The target was the bacterial large ribosomal subunit protein uL29: MKVKELRELTLEDLKSRISETRKELVDLRFQHAMRKLENTAKLKSTRRSLSRMLTVEAEMLDQAKEESSK

The starting antibody Fv, numbered sequentially along each chain, was: VH: EVQLVESGGGLVQPGKSLKLSCEASGFTFSDFNMHWVRQAPGRGLESVAYILDNGSVQKYADAVKGRFTVSRDNAKNLLFLQMNILKSEDTAMYYCARDEDLSYYWGQGTMVTVSS VL: DIQMTQSPSSLPASLGDRVTINCQASQDVEKFVNWYQQKPGKAPKLLIYYTSKLADGVPSRFSGSGSGRDSSFTISSLESEDIGSYYCQQSFELPYTFGPGTKLEIK

Predicted structure:
């Protein structure tokens, strides 16, 4: 999902997607450790998705802090 | 073999600066978010700083905001912690940690002692 | 920030004992709880992630359970190399925060 699309989400929806992506990483990590993961590139792409989501979350949290301080 | 090796610790006077480094090897450094965690002698673990895998977002513990800066050089596999205006309460072992899918892989640490 | 507590803070035990350490979060963290072992003078080492999954190379005498606000860590039969401090950590929300630790000693 592109950063542009992520910015259109509410903070609550973005946090939900972050949670889902973290759960997927736990599963992929477990499959990899058990040597059952067929698509190891999926682990890398999932990490990058999470990184983009965390970037957008940080932007939204900074905006929310600025609005509440006014 | 995954390795994280911290360096740059030492004895320093209050008010002075110190820059810590962490050299990563055995994995694709730019794929991972990184953290600094510290442990004062005889004390528990405390998060200090966090940086996204691409370096675009940093977060800090309240105790170090405005004094510490985390950065990374993905081309050189290096993580940094610039520590300014050091205080005696900053005395601790400083660990570099790789965020490996919601858990930490730890370096060995580098000791920072802030004392007159 | 999510606060983590641990009990007990110190745990004397005999070889072969079953040892349990408890951890509580100030809010629901689902199953995003990790357990680390720290031997004296060494860096922490991951033992358990996602509440109950063993890290690579960790013996099966170690286990974890729980969800929500409460989790626990168990050593089924204590061995001499298990001496050290044990920390829980939530990884549900940044900043990831640690319990205060449990010092495990052989009596």
């Amino acid at each position: 999902m592109k950063v542009k699309e992520l910015r259109e989400l509410t903070l609550e929806d973005l946090k939900s997607r972050i949670s889902e992506t973290r759960k997927e990483l736990v599963d992929l990590r477990f499959q990899h450790a058990m040597r059952k993961l067929e698509n190891t590139a999926k682990l890398k792409s999932t990490r990058r998705s999470l990184s983009r989501m965390l970037t957008v979350e940080a932007e939204m949290l900074d905006q929310a802090k600025e609005e509440s301080s006014k | 073999e995954v390795q994280l090796v911290e360096s740059g610790g030492g004895l320093v006077q209050p008010g002075k600066s110190l820059k810590l480094s962490c050299e990563a090897s055995g994995f694709t450094f730019s794929d991972f978010n990184m953290h600094w965690v510290r442990q004062a002698p005889g004390r528990g673990l405390e998060s200090v700083a966090y940086i996204l895998d691409n370096g675009s977002v940093q977060k800090y513990a309240d105790a170090v905001k405005g004094r510490f800066t985390v950065s990374r050089d993905n081309a050189k596999n290096l993580l940094f912690l610039q520590m300014n205006i050091l205080k005696s309460e900053d005395t601790a072992m400083y660990y570099c940690a790789r965020d490996e899918d919601l858990s930490y892989y730890w370096g060995q640490g580098t000791m920072v002692t802030v004392s007159s | 920030d999510i606060q983590m507590t641990q009990s007990p803070s110190s745990l004397p035990a005999s070889l072969g004992d079953r040892v349990t350490i408890n951890c509580q979060a100030s809010q629901d963290v689902e199953k995003f709880v990790n357990w680390y072992q720290q031997k004296p003078g060494k860096a922490p080492k991951l033992l358990i992630y996602y509440t109950s999954k063993l890290a690579d190379g960790v013996p099966s005498r170690f286990s974890g359970s729980g969800s929500g606000r409460d989790s626990s860590f168990t050593i089924s039969s204590l061995e001499s190399e298990d001496i050290g401090s044990y920390y829980c950590q939530q990884s549900f929300e940044l900043p990831y925060t640690f319990g205060p630790g449990t010092k495990l000693e052989i009596k």

All structures and outcomes here were predicted by computation, not measured.

The first round combined heavy F32L, heavy S56G and light Y49N. Heavy Phe32 had rested on the target's Arg47 and light Tyr49 on its Arg29, while heavy Ser56 grazed its Thr55. Adding these mutations was predicted to weaken binding. None of the new residues held a steady contact, and the pose shifted, suggesting that the aromatic rings had helped seat the binder against the arginines.

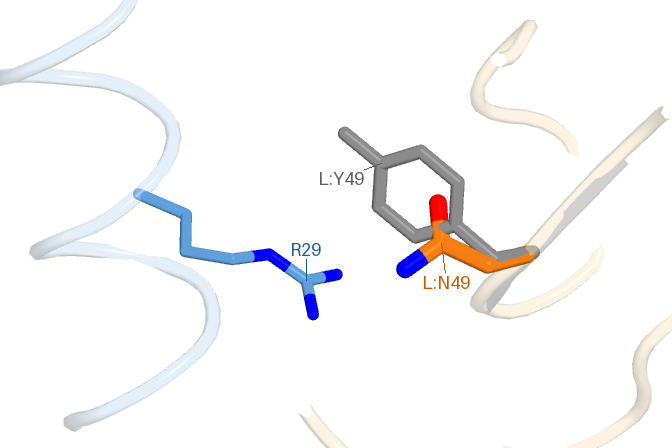
Light Y49N is shown by target Arg29, with the old binder laid onto the new pose, the old side chain gray, the new one orange and target residues blue. In every panel, a dashed line is a polar contact in that particular model; a bond that most other predictions lack is treated as absent in the text.

Round two paired heavy N33F with heavy S56D. Heavy Asn33 had only brushed target Ser51 and Leu54, and heavy Ser56 target Thr55. Predicted affinity improved greatly, and this design became the current lead. Heavy Phe33 lay against target Leu50, Ser51 and Leu54, whereas heavy Asp56 found no steady partner. Covering the two leucines with a nonpolar ring was the likelier source of the gain.

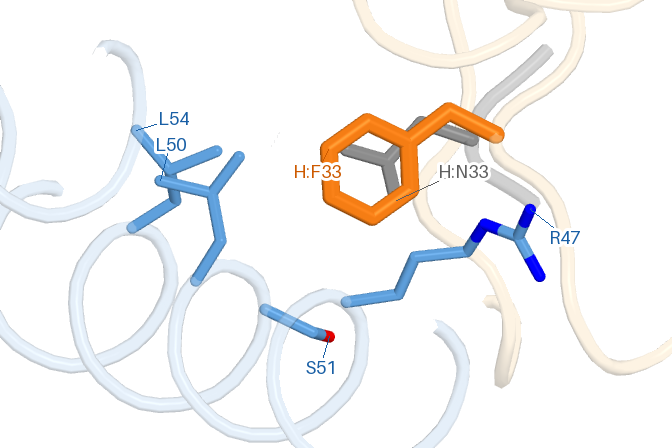
Heavy N33F is shown with target Arg47, Leu50, Ser51 and Leu54.

Round three tried heavy F33D, heavy K59N and light D56R. Besides the ring on the leucine patch, these replaced residues that skimmed target Ala58 and Ala33, respectively. Carrying them, the binder was expected to bind far worse than the current lead. Heavy Asp33 hydrogen-bonded to target Ser51, probably a poor exchange for nonpolar packing, and the other new residues made little or no contact.

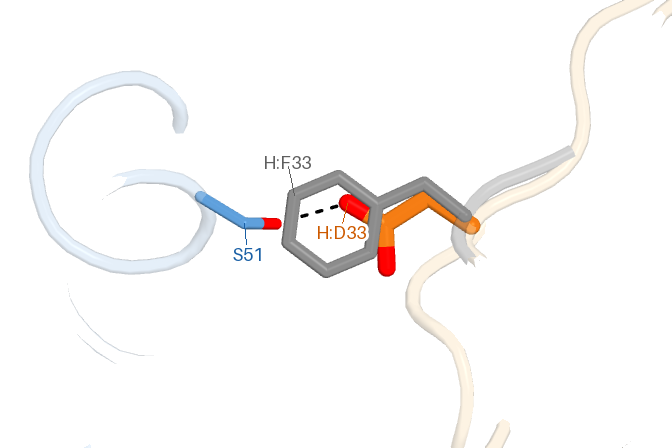
Heavy F33D is shown by target Ser51, with the old binder laid onto the new pose.

Heavy F32L, heavy S103L and light Y49M followed. Heavy Phe32 had leaned on target Arg47, while target Arg29 had a hydrogen bond with heavy Ser103 and lay against light Tyr49. Modelled binding became much weaker. Heavy Leu32 and light Met49 kept their arginine contacts, but heavy Leu103 had no partner, and the backbone bonds from heavy Glu100 and Asp101 to target Arg29 disappeared. New salt bridges from heavy Glu100 apparently did not compensate.

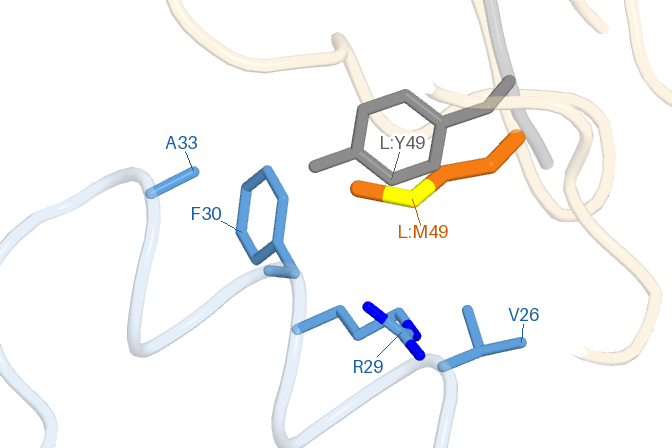
Light Y49M is shown with target Val26, Arg29, Phe30 and Ala33.

Round five brought heavy L102E, light E30S and light F32N. Heavy Leu102 had touched target Arg22, light Glu30 had paired with target Lys23, and light Phe32 had covered both, along with target Val26. Computed affinity fell. Heavy Glu102 formed a salt bridge with target Arg22, but the lysine's bridge and most of the ring's packing were gone, which may have outweighed it.

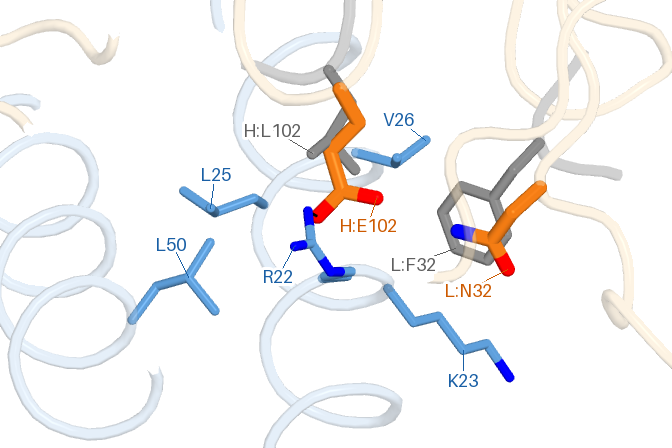
Heavy L102E and light F32N are shown with target Arg22, Lys23, Leu25, Val26 and Leu50.

Next came heavy D31Q, heavy L102D and light Y50G. The old residues had, in order, formed a salt bridge with target Lys44, packed against target Arg22 and covered target Val26. With these mutations the binder was predicted to bind far worse. Heavy Asp102 paired with the arginine, but heavy Gln31 touched the lysine without a salt bridge and light Gly50 lost the valine. Again, a new ion pair seemed insufficient to offset losses elsewhere.

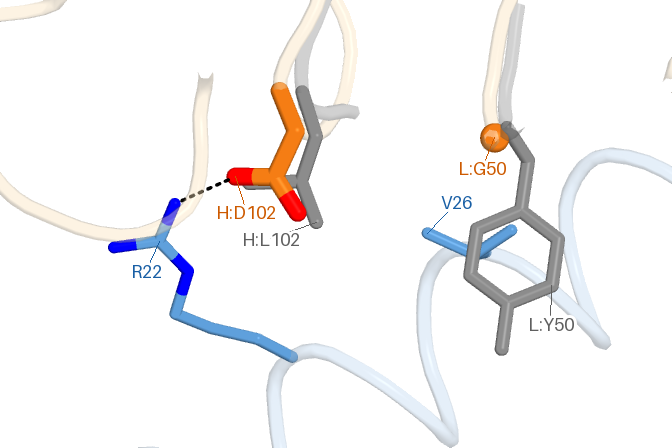
Heavy L102D and light Y50G are shown with target Arg22 and Val26.

Round seven introduced heavy F33Y, D53Q and V57N. Heavy Phe33 had covered the leucine patch, heavy Asp53 had bonded to target Arg48 and Ser51, and heavy Val57 had rested on target Thr55 and Ala58. Their replacement was expected to weaken binding sharply. Heavy Tyr33 kept the packing and all three new residues made hydrogen bonds, but the salt bridge to target Arg48 and the valine's packing vanished. Polar groups must shed water to bond, so the additions may have earned little.

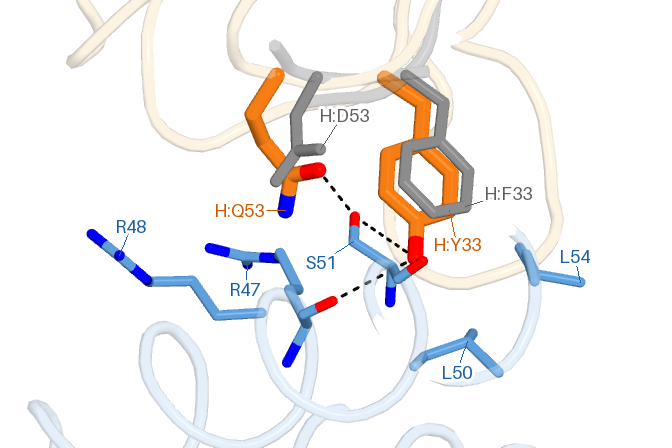
Heavy F33Y and D53Q are shown with target Arg47, Arg48, Leu50, Ser51 and Leu54.

In round eight, light K53P and Y96R replaced a lysine lying against target Phe30 and a tyrosine at the fringe of target Arg22. Predicted affinity declined. Light Pro53 retained its contact and light Arg96 had none, while heavy Leu102 lost target Arg22 and heavy Phe33 lost target Leu50. A positive charge near this basic surface may have unsettled the fit.

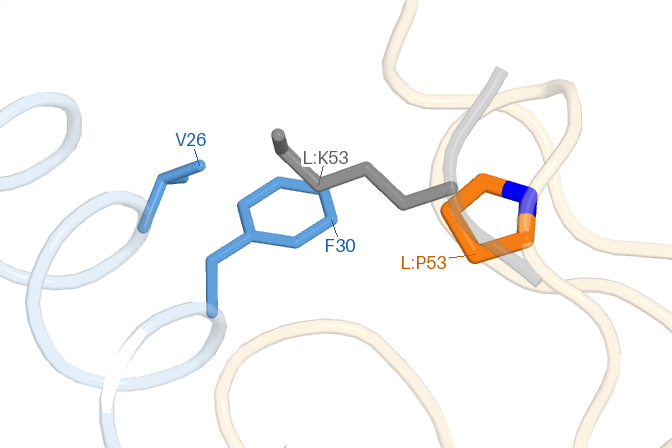
Light K53P is shown with target Val26 and Phe30.

Round nine joined light F32L and S91D. Light Phe32 had spanned target Arg22, Lys23 and Val26, and light Ser91 had grazed the arginine. The resulting binder fared far worse in predicted binding. Light Asp91 made a backbone hydrogen bond to target Arg22, but light Leu32 reached only the valine, and heavy Asp101 and Ser103 lost hydrogen bonds to target Arg29. As in round five, a broad ring seemed better suited to covering the long basic side chains.

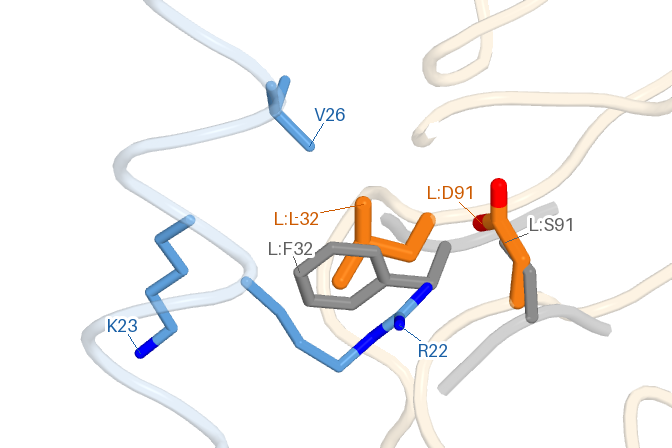
Light F32L and S91D are shown with target Arg22, Lys23 and Val26.

Heavy F33N, heavy S103T and light E93Q then altered the ring on the leucine patch, a hydrogen bond partner of target Arg29 and a marginal contact with target Arg22. Adding them made modelled binding much weaker. Heavy Thr103 preserved its bond and light Gln93 stayed marginal, but heavy Asn33 bonded only to target Ser51. The uncovered leucines were the likeliest cause, though heavy Asp101 also lost hold of target Arg29.

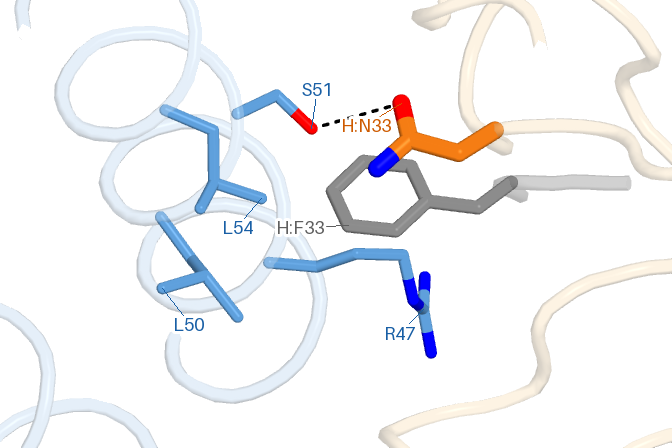
Heavy F33N is shown with target Arg47, Leu50, Ser51 and Leu54.

Round eleven coupled heavy N54Y with light E93Q. Heavy Asn54 had made no steady contact, and light Glu93 had only brushed target Arg22. Computed affinity remained about the same, and the current lead was kept. Heavy Tyr54 settled against target Arg48 and light Gln93 stayed peripheral, so an extra contact did not guarantee a gain.

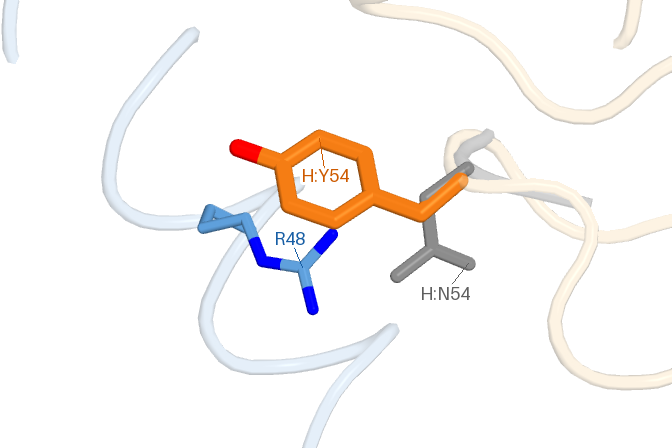
Heavy N54Y is shown with target Arg48.

Round twelve combined heavy N54Y, heavy D56S and light V29I, all at positions without a steady target contact. Carrying them, the binder was predicted to bind better, and it became the current lead. Heavy Tyr54 again met target Arg48, the restored heavy Ser56 touched and hydrogen-bonded to target Thr55, and light Ile29 made no contact. Since the tyrosine had brought no net gain in round eleven, the serine or an indirect effect of the isoleucine may have contributed.

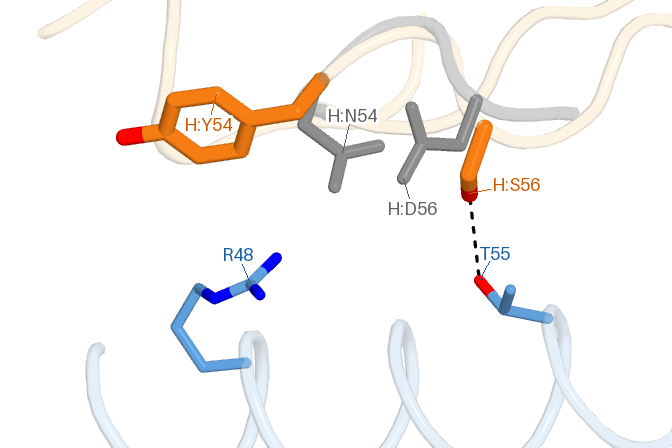
Heavy D56S and N54Y are shown with target Arg48 and Thr55.

Heavy F32I, light E30D and light S91H came next. The old residues had, respectively, rested on target Arg47, paired with target Lys23 and skimmed target Arg22. These mutations were expected to weaken binding. Light Asp30 kept the salt bridge and light His91 remained marginal, while heavy Ile32 scarcely reached its arginine, making the lost ring a plausible cause.

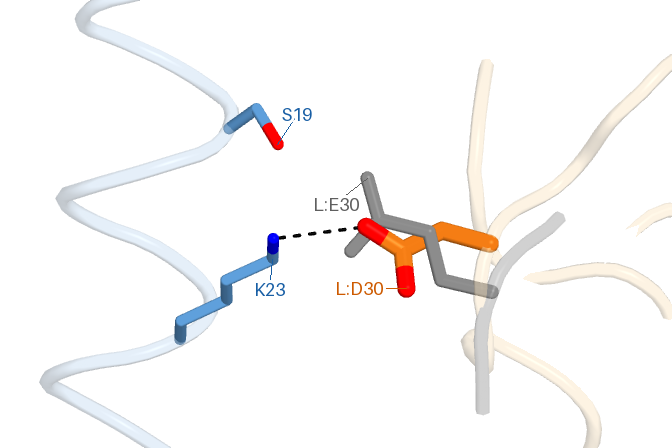
Light E30D is shown with target Ser19 and Lys23.

Round fourteen placed large aromatics through heavy L102F, light E93W and light Y96W. Heavy Leu102 had lain against target Arg22, which the other two only grazed. Predicted affinity dropped steeply. None of the new rings held a steady contact, and heavy Asp101 lost its grip on target Arg29. Together they may have been too bulky for this site.

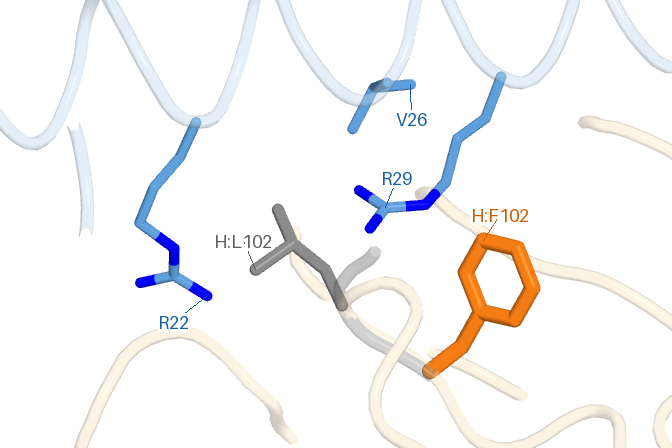
Heavy L102F is shown with target Arg22, Val26 and Arg29.

In round fifteen, heavy F33N and D53E replaced the ring on the leucine patch and the aspartate bonded to target Arg48 and Ser51. The binder was expected to bind far worse than the current lead. Heavy Asn33 hardly touched the patch, and heavy Glu53 reached both former partners without bonding to them. Beyond the lost packing, this hinted that the acid's length mattered.

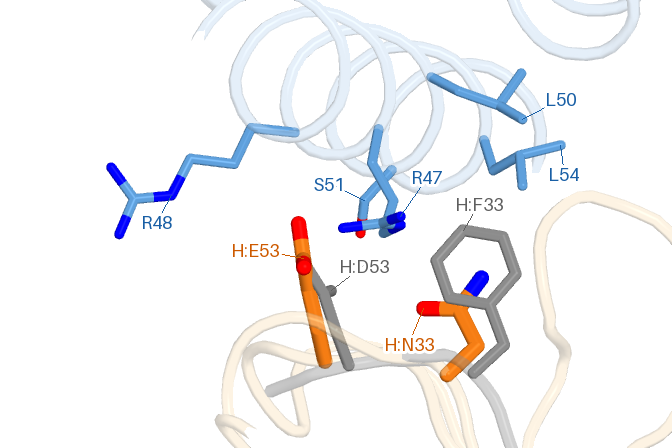
Heavy F33N and D53E are shown with target Arg47, Arg48, Leu50, Ser51 and Leu54.

Round sixteen used heavy F33N and Y54N, returning the rings on the leucine patch and target Arg48 to asparagine. Modelled binding became much weaker. Heavy Asn33 bonded to target Ser51, heavy Asn54 had no steady partner, and heavy Ser56 lost its packing on target Thr55. Given the modest record of heavy Tyr54, losing the phenylalanine probably mattered more.

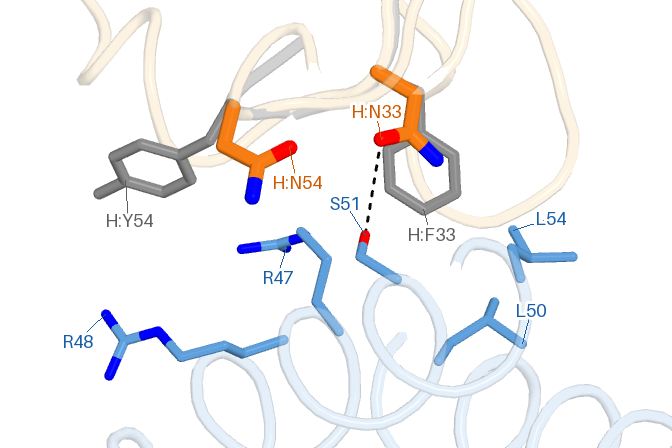
Heavy F33N and Y54N are shown with target Arg47, Arg48, Leu50, Ser51 and Leu54.

Round seventeen tried heavy L102Y, light Y49F and light F92L. Heavy Leu102 and light Tyr49 had rested on target Arg22 and Arg29, respectively, and light Phe92 had made a backbone hydrogen bond to target Arg22. Computed affinity fell. Heavy Tyr102 bonded to that arginine's backbone and spread onto target Leu25, Val26 and Leu50, and light Phe49 kept its contact. However, light Leu92 lost the hydrogen bond, heavy Phe33 lost target Leu50 and light Phe32 lost target Lys23, so the larger residue may have displaced useful neighbors.

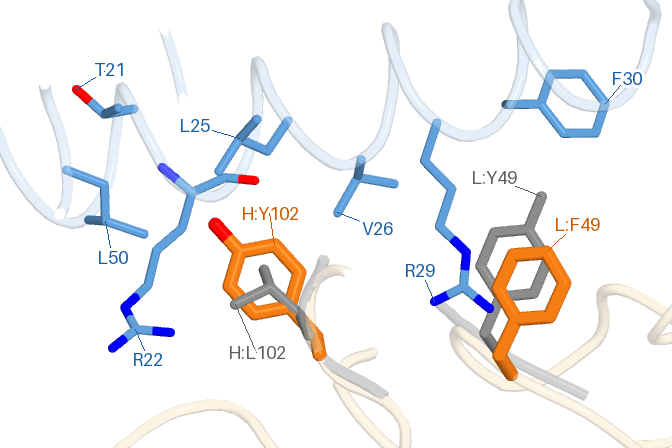
Heavy L102Y and light Y49F are shown with target residues including Arg22, Leu25, Val26, Arg29 and Leu50.

The best design was that of round twelve, predicted to bind far better than the start and differing from it by heavy N33F, heavy N54Y and light V29I: VH: EVQLVESGGGLVQPGKSLKLSCEASGFTFSDFFMHWVRQAPGRGLESVAYILDYGSVQKYADAVKGRFTVSRDNAKNLLFLQMNILKSEDTAMYYCARDEDLSYYWGQGTMVTVSS VL: DIQMTQSPSSLPASLGDRVTINCQASQDIEKFVNWYQQKPGKAPKLLIYYTSKLADGVPSRFSGSGSGRDSSFTISSLESEDIGSYYCQQSFELPYTFGPGTKLEIK

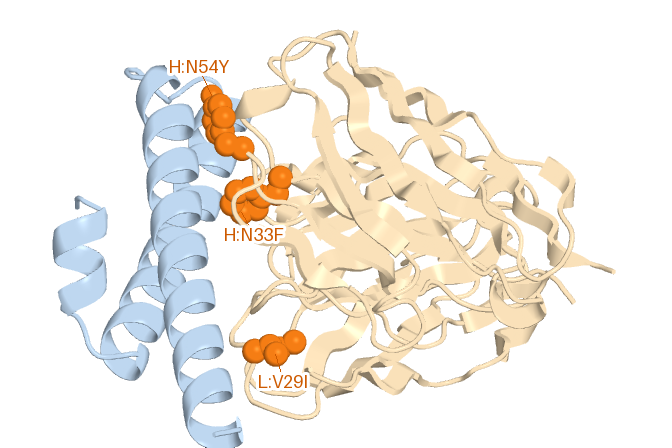
The whole final complex is shown with the target pale blue, the binder pale orange and the side chains that differ from the start as orange spheres.

The predictions favored a binder that covered the nonpolar patches on this target's helices while pairing with the surrounding positive charges. The clearest preference was for phenylalanine at heavy 33, over target Leu50, Ser51 and Leu54. Acids at heavy 31, 53 and 101 and light 30 met target Lys44, Arg48, Arg47 and Lys23, respectively. Rings at heavy 32 and 54 and light 32 and 49 lay against basic side chains, light Tyr50 covered target Val26, and heavy Leu102 rested on target Arg22. Small hydroxyl residues suited heavy 56, beside target Thr55, and heavy 103, which joined the backbone of heavy 100 and 101 in holding target Arg29.

Because mutations always came in groups, each individual preference remained an inference. Taken together, the predictions argued against small polar residues at heavy 33, shrinking the interface rings, crowding target Arg22, and trading established packing for a new hydrogen bond or salt bridge.